Substitutions in a minibinder against an LpdD-like chaperone-like protein

The target is the LpdD-like chaperone-like domain-containing protein from Candidatus Hadarchaeia.

Target sequence, possibly a single domain: MEESCLRISVGKGKHRVQLALLLAGKDIVTVISGGDHPHVGAVAVAISRPSRKNPDKLSATSSTFTLVGHKDDVVAKSASEELARELNRVVVVSAGIHLNNASEIDIQELVQNSQRAVKKAINILKKRTDLKS

Starting binder: GDDDEEVEISPDNTEFFEIFAEQFESAPKEDSRKQSLAAKAAAAVLMAAMRGYAKNSKLYALAKELIKEIAKRFNLSEKEVKELEKELEEIRKQ

Here is the predicted structure of the unmutated complex.
């Protein structure tokens, strides 16, 4: 994975979401795109930290920069926090999902597919991180 | 279901940068104040990626091209472009 890019696609047709993830040293840089017109809708940065309520668990602190789009700030924030917490790294996420004339159901499908892609990436990276540590 | 998932480990990091570039090729134009902020956000993503690959000449050349794409998408001035190019050069010198 040192000189490679992890790509994950979830969903079909107009509900398809693509995740591309790059290991940049100790940091993780991720792009999440979907729908019919990818764009930069939001960017989030997250770091891991010990949970104040349960110091044996990790939590995340994030900052999100919202530009445009439907729920892109929610996707970027959630993805960055989950990746940072689960992988114990600094994470940058650029999220851009756009679908013309999207219904509420379309938006829900796109958000869910983004979450599925993130969970898949975490599982893959945990296996590779375990091998390298 | 489960058969709508595809996973690929690309042997060439250029695919990450190509997917990233697609995010700002088709986006609608923003007002001028938001364009500068959006450009800084996009550049921050690019620079974060390049800190891990500063010695890779192919990716460095691609990053220089992506600075031009960011500048075109967000209507950056020549001064702003030079600042981005300087930041990328500083990353390479690490």

All structures and binding outcomes here are computed predictions, not measurements.

1. Substitutions E5→D/A49→M: predicted binding is weakened relative to the starting design. The shorter D5 keeps the salt bridges to target R116 and K120 and adds a hydrogen bond to target G11, but binder D4 loses its own bonds to G11. In helix 2, M49 reaches target L22 as well as V29. Either the rearranged strand entrance or the bulkier methionine could be the cost.

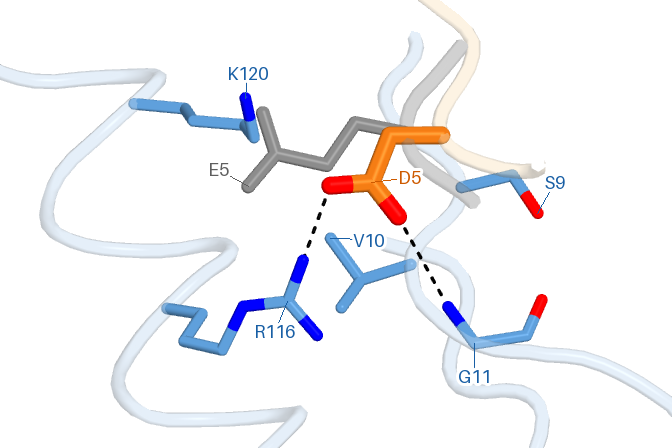
E5→D near target G11, R116 and K120, with the old side chain gray, the new one orange and target residues blue. The close-ups each come from a single predicted structure, whose polar contacts are dashed; the description keeps to bonds found in a majority of the models.

2. F20→W/G52→A in the binder is predicted to weaken binding greatly. W20 rests against target V31 as F20 did, gaining no partner for its extra size. A52 presses on target A24, which glycine only grazed, while binder Y53 loses A24 and binder A49 loses target V29. Crowding from either substitution is plausible.

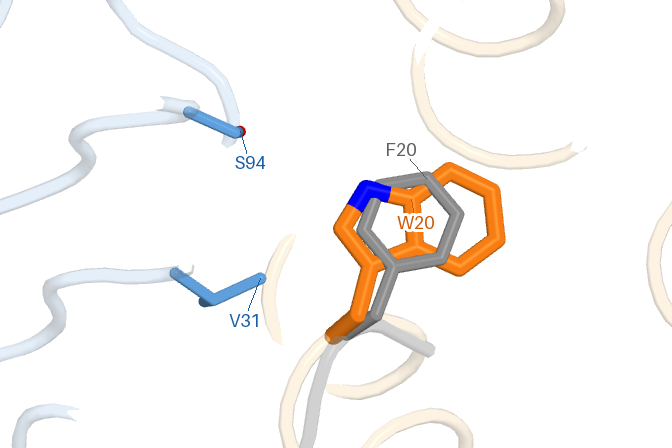
F20→W beside target V31 and S94.

3. Following E6→Q/Y53→L, the target is expected to be bound worse than by the starting design. Q6 preserves the backbone pairing with target S9. Binder Y53 hydrogen-bonded to the backbone of target E2 and L23 and covered L22 through A24, whereas leucine retains only L22. That makes the lost tyrosine the likelier cause.

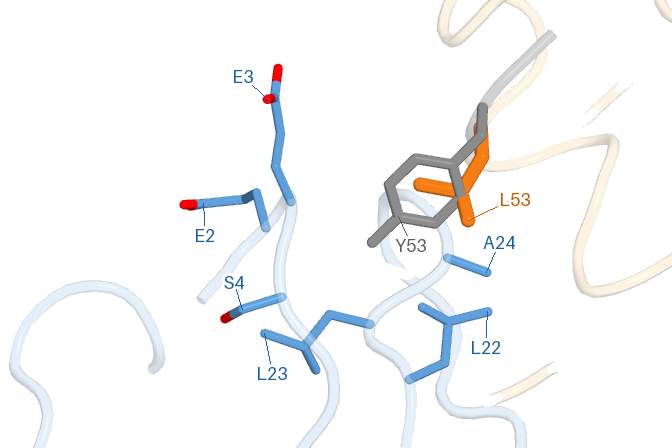
Y53→L with target E2, L22, L23 and A24.

4. What F17→Y/A48→E does is sharply reduce predicted binding. Y17 meets target L22 just as F17 did. The small A48 hardly reached the target, but E48 lies against target V29 and D27. Two carboxylates so close together should repel, which may account for the drop.

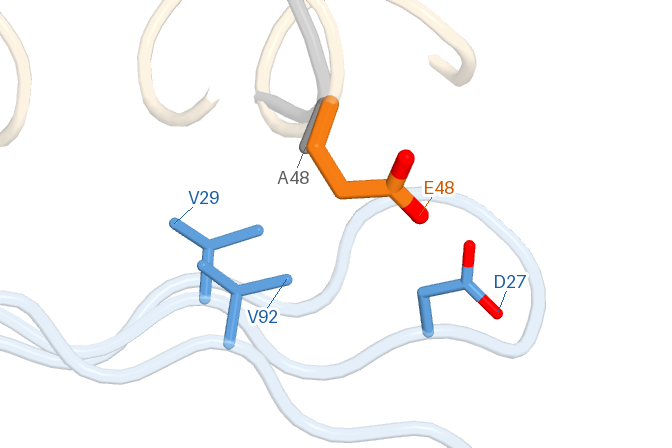
A48→E among target D27, V29 and V92.

5. Next to the starting design, the D4→K/I19→A variant is predicted to bind worse. K4 gives up the aspartate's salt bridge to target R116, hydrogen bonds to G11 and contact with K12. In helix 1, A19 is too short to fill the isoleucine's place against target R7 and A20. Both losses could matter.

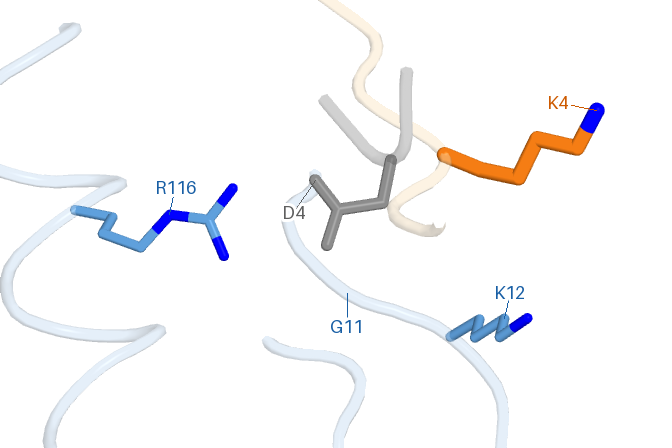
D4→K near target G11, K12 and R116.

6. Substitutions A27→T/K34→Q: predicted binding is improved relative to the starting design. Neither old residue had a lasting target contact. Now T27, in a loop, leans on target H39 and hydrogen-bonds to the V40 backbone, while Q34 in helix 2 bonds to the backbone of target L67. These neutral polar groups seem to outweigh a few lost contacts nearby, though their shares cannot be separated. Both substitutions are carried forward in the best design so far.

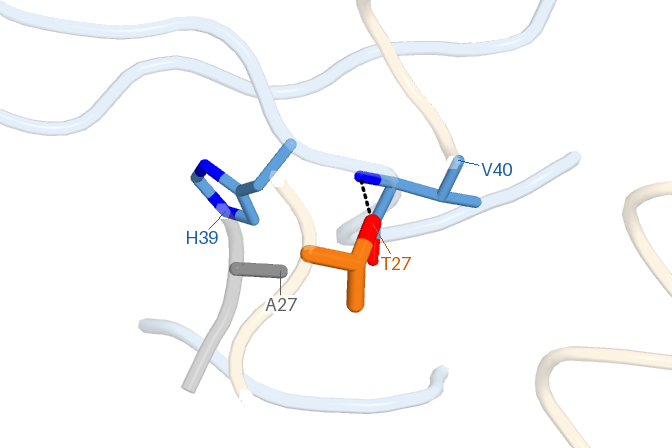
A27→T beside target H39 and V40.

7. Q23→K/A49→R in the binder weakens modelled binding severely. The variant cannot be placed reliably, so only the old contacts offer clues. Binder Q23 hydrogen-bonded to target S33 and S94 and the backbone of I32 and H39. Its amide both donates and accepts, whereas lysine's amine only donates. R49 also brings charge to a position facing nonpolar target L22, A24 and V29.

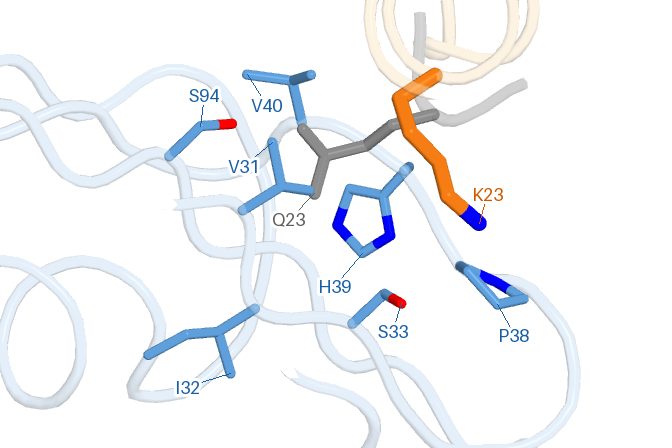
Q23→K with target I32, S33, H39 and S94.

8. Following D12→E/Q23→K, the target is expected to be bound far worse than by the best design so far. Again no dependable complex emerges. Binder D12 only skimmed target E3 and S4, and glutamate keeps its charge. Suspicion falls on the lysine shared with step 7, although it is never tested alone.

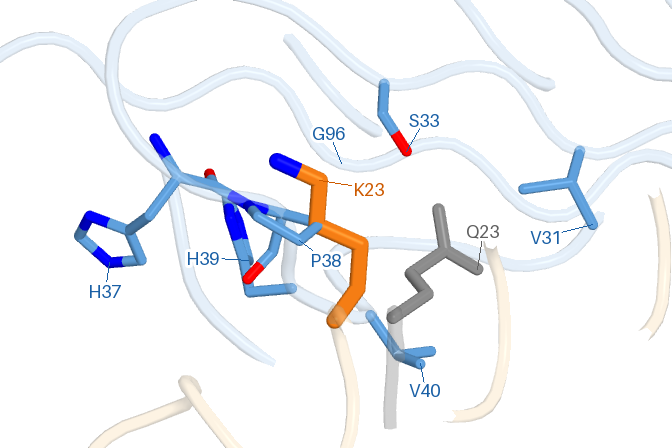
Q23→K, laid onto the earlier design's pose, near target V31, S33, H39 and V40.

9. What N13→L/S26→N does is leave predicted binding about as it was. L13 stays against target E3 and S4 but drops the hydrogen bonds to E2 and E3. N26 trades packing against target P38 for a hydrogen bond to its backbone. The effects may cancel or simply be small, and neither substitution is kept.

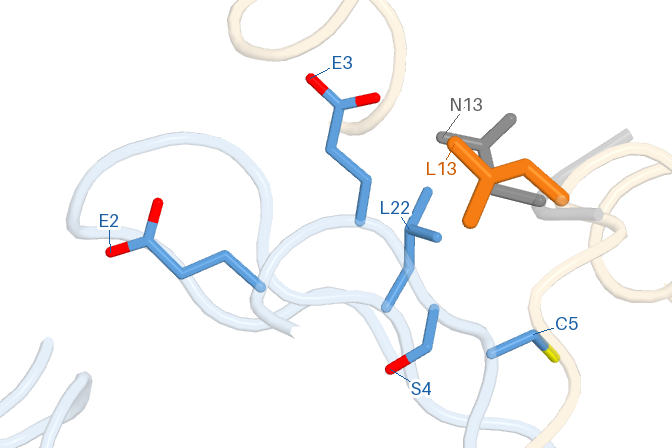
N13→L beside target E2, E3, S4 and L22.

10. Next to the best design so far, the D4→K/G52→A variant is predicted to bind worse. K4 holds the backbone bond to target G11 this time, yet still loses K12 and R116, and binder E5 loses its salt bridge to target K120. A52 again meets target A24. Lysine probably suits this basic patch poorly, though A52 may contribute.

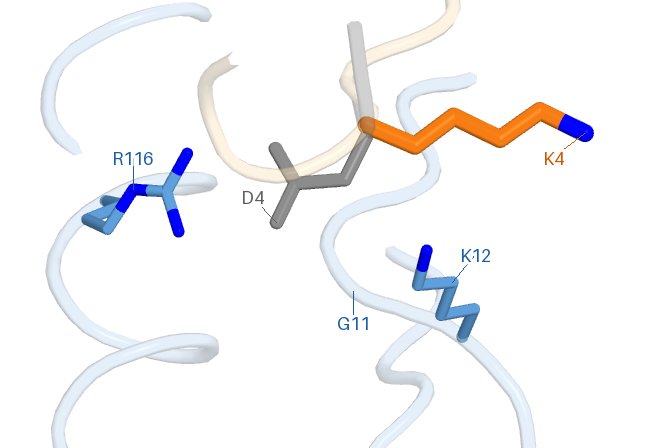
D4→K with target G11, K12 and R116.

11. Substitutions I19→T/A49→S: computed binding is much weakened relative to the best design so far. T19 keeps target A20 but loses R7, and binder Y53 slips from target A24. S49, like alanine, scarcely reaches the target. Both substitutions put hydroxyls near a largely nonpolar sheet, where shedding water may be costly.

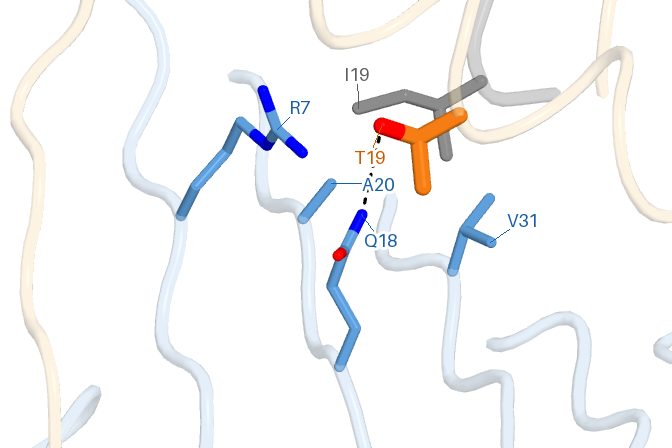
I19→T near target R7, A20 and V31.

12. E8→Q/A48→L in the binder is predicted to weaken binding greatly. Q8 maintains the backbone pairing with target R7, but the salt bridge becomes an ordinary hydrogen bond. L48 gains contact with target V92. The lost charge pair may be responsible, or position 48 may have little room, which would also fit step 4.

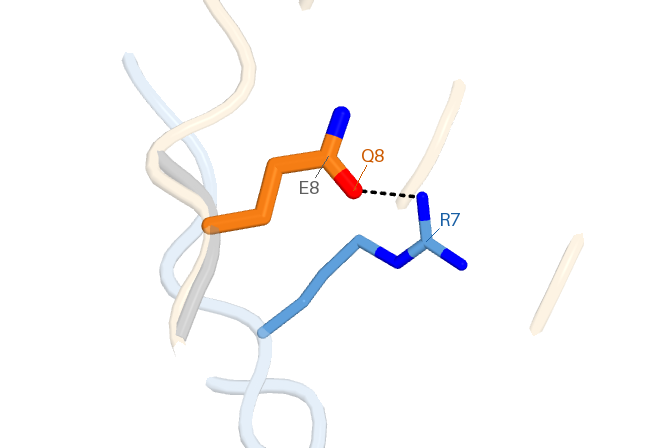
E8→Q beside target R7.

13. Following D4→M/P11→Y, the target is expected to be bound worse than by the best design so far. M4 retains the backbone bond to target G11 without the K12 contact or R116 salt bridge. Y11, like the proline, remains marginal near target E3. A decline with a neutral replacement suggests that the acid at position 4 is itself useful.

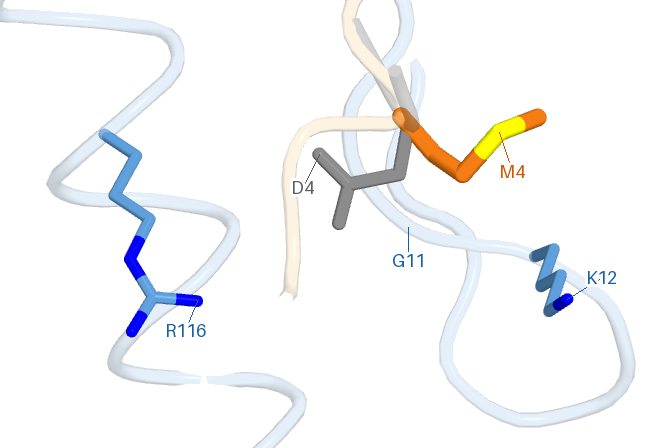
D4→M near target G11, K12 and R116.

14. What D12→S/T27→Y does is cut predicted binding steeply. S12 stays at the fringe of the interface. Y27 lays its ring against target V40 and L67, forfeiting the threonine's H39 contact and V40 hydrogen bond, and binder S26 loses target P38. The added bulk seems a poor exchange for that compact polar fit.

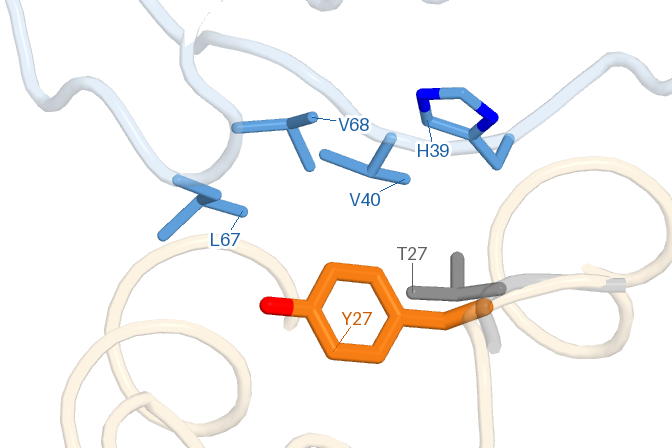
T27→Y among target H39, V40 and L67.

15. Next to the best design so far, the D12→L/A41→F variant is predicted to bind far worse. No trustworthy pose is available to inspect. Binder D12 was peripheral, while A41 in helix 2 nestled against target V43, F65 and L67. A phenyl ring probably cannot fit where that methyl group sat.

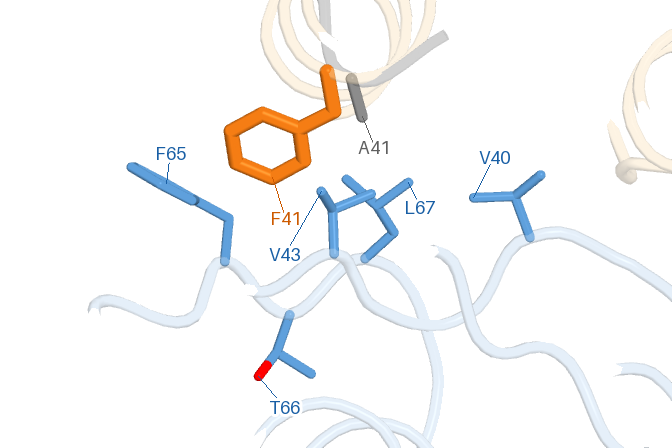
A41→F with target V43, F65 and L67.

16. Substitutions D4→M/S26→V: predicted binding is greatly weakened relative to the best design so far. M4 again lacks the salt bridge to target R116. V26 spreads over target H37, P38 and H39, while binder T27 loses its bond to target V40. That disturbance may explain why the drop exceeds the one in step 13.

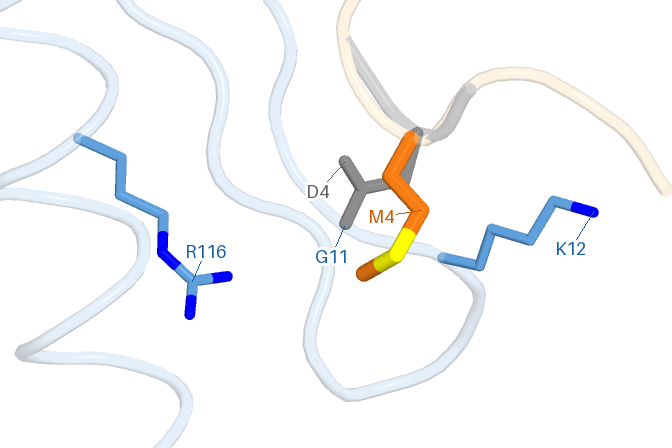
D4→M beside target G11, K12 and R116.

17. D2→P/E69→A in the binder is predicted to strengthen binding. D2 had no stable contact, P2 merely brushes target R116, and position 69 in helix 3 has no lasting contact either way. Binder Q23 regains a hydrogen bond to the backbone of target S94, while binder E6 and I9 lose target R16 and M1. The contacts do not clearly explain the gain, though proline might stiffen the terminus. Both substitutions are carried forward.

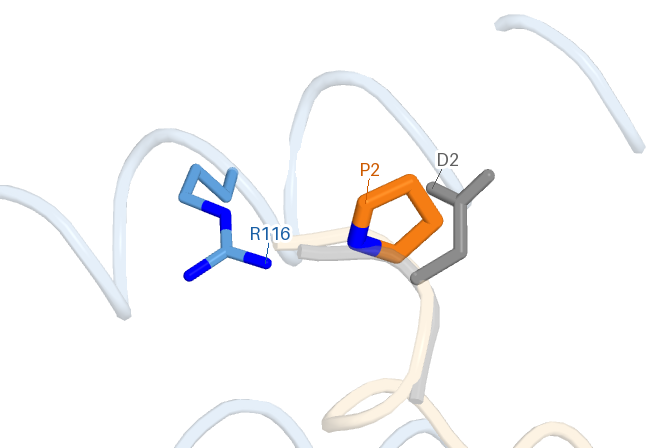
D2→P near target R116.

18. Following V7→F/T27→L, the target is expected to be bound far worse than by the best design so far. F7 adds target L6 to the valine's partners I8, K120 and I124, but binder E5 loses its salt bridge to K120. L27 has no hydroxyl for the target V40 backbone and also leaves H39. Either change could be responsible.

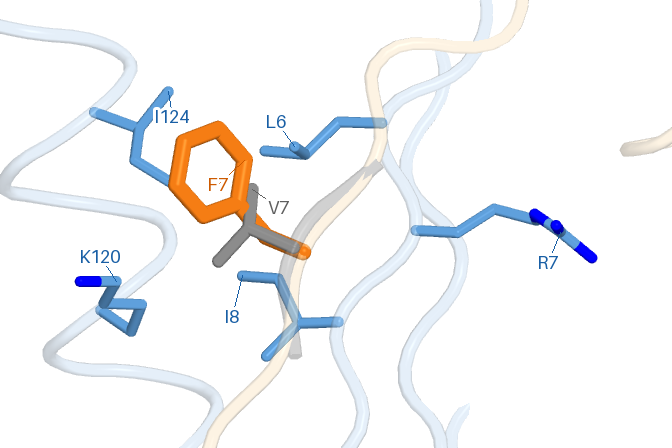
V7→F among target L6, I8, K120 and I124.

19. What T27→H/Y53→F does is reduce predicted binding. H27 makes no lasting target contact, and binder E22 and S26 come away from target P38. F53 preserves the ring's packing but, lacking the hydroxyl, loses the hydrogen bonds to the backbone of target E2 and L23. Both positions shed polar contacts, so neither can be singled out.

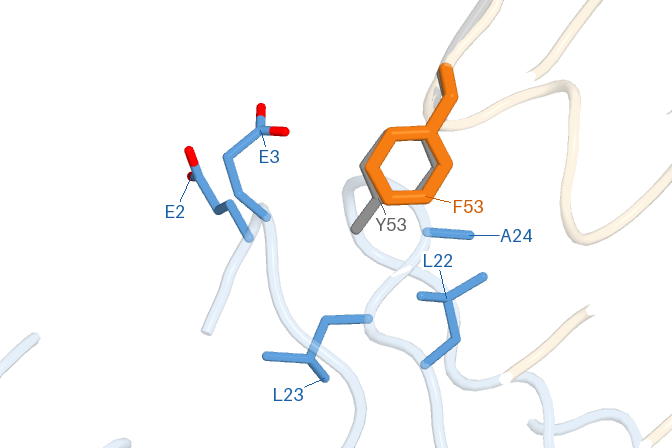
Y53→F with target E2, L22, L23 and A24.

The best design overall comes from step 17. It carries D2→P/A27→T/K34→Q/E69→A and is predicted to bind far better than the start, with a confidently modelled interface.

Final binder: GPDDEEVEISPDNTEFFEIFAEQFESTPKEDSRQQSLAAKAAAAVLMAAMRGYAKNSKLYALAKELIKAIAKRFNLSEKEVKELEKELEEIRKQ

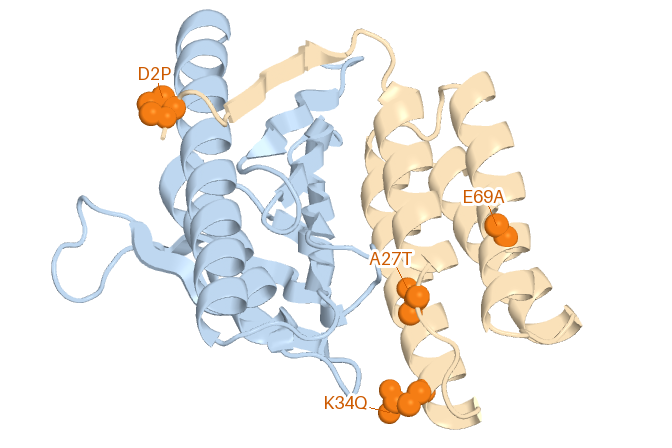
The final complex, with the target pale blue, the binder pale orange and side chains that differ from the start as orange spheres.

The predictions favor a binder strand that pairs with the backbone of target C5, R7 and S9, supported by acids: binder D4 and E5 facing target R116 and K120, and binder E8 and E15 facing target R7. In helix 1, hydrophobic F16, F17, I19 and F20 cover the target sheet around A20, L22 and V31. In helix 2, nonpolar L37, A38, A41 and V45 meet target V43, F65 and L67.

They also favor neutral polar groups that reach the target backbone: the amide of binder Q23, the small hydroxyl side chain of T27 and the tyrosine at 53. Binder P2, Q34 and A69 accompany the gains but hold no firm contact in the final model.

Because substitutions come in pairs, what to avoid at each position remains an inference. Predicted binding falls in variants that remove the acid at binder position 4 or 8, shrink I19, put lysine at 23, replace T27 or Y53, or enlarge positions 7, 20, 41, 48, 49 or 52. An acid beside target D27 looks particularly unsuitable.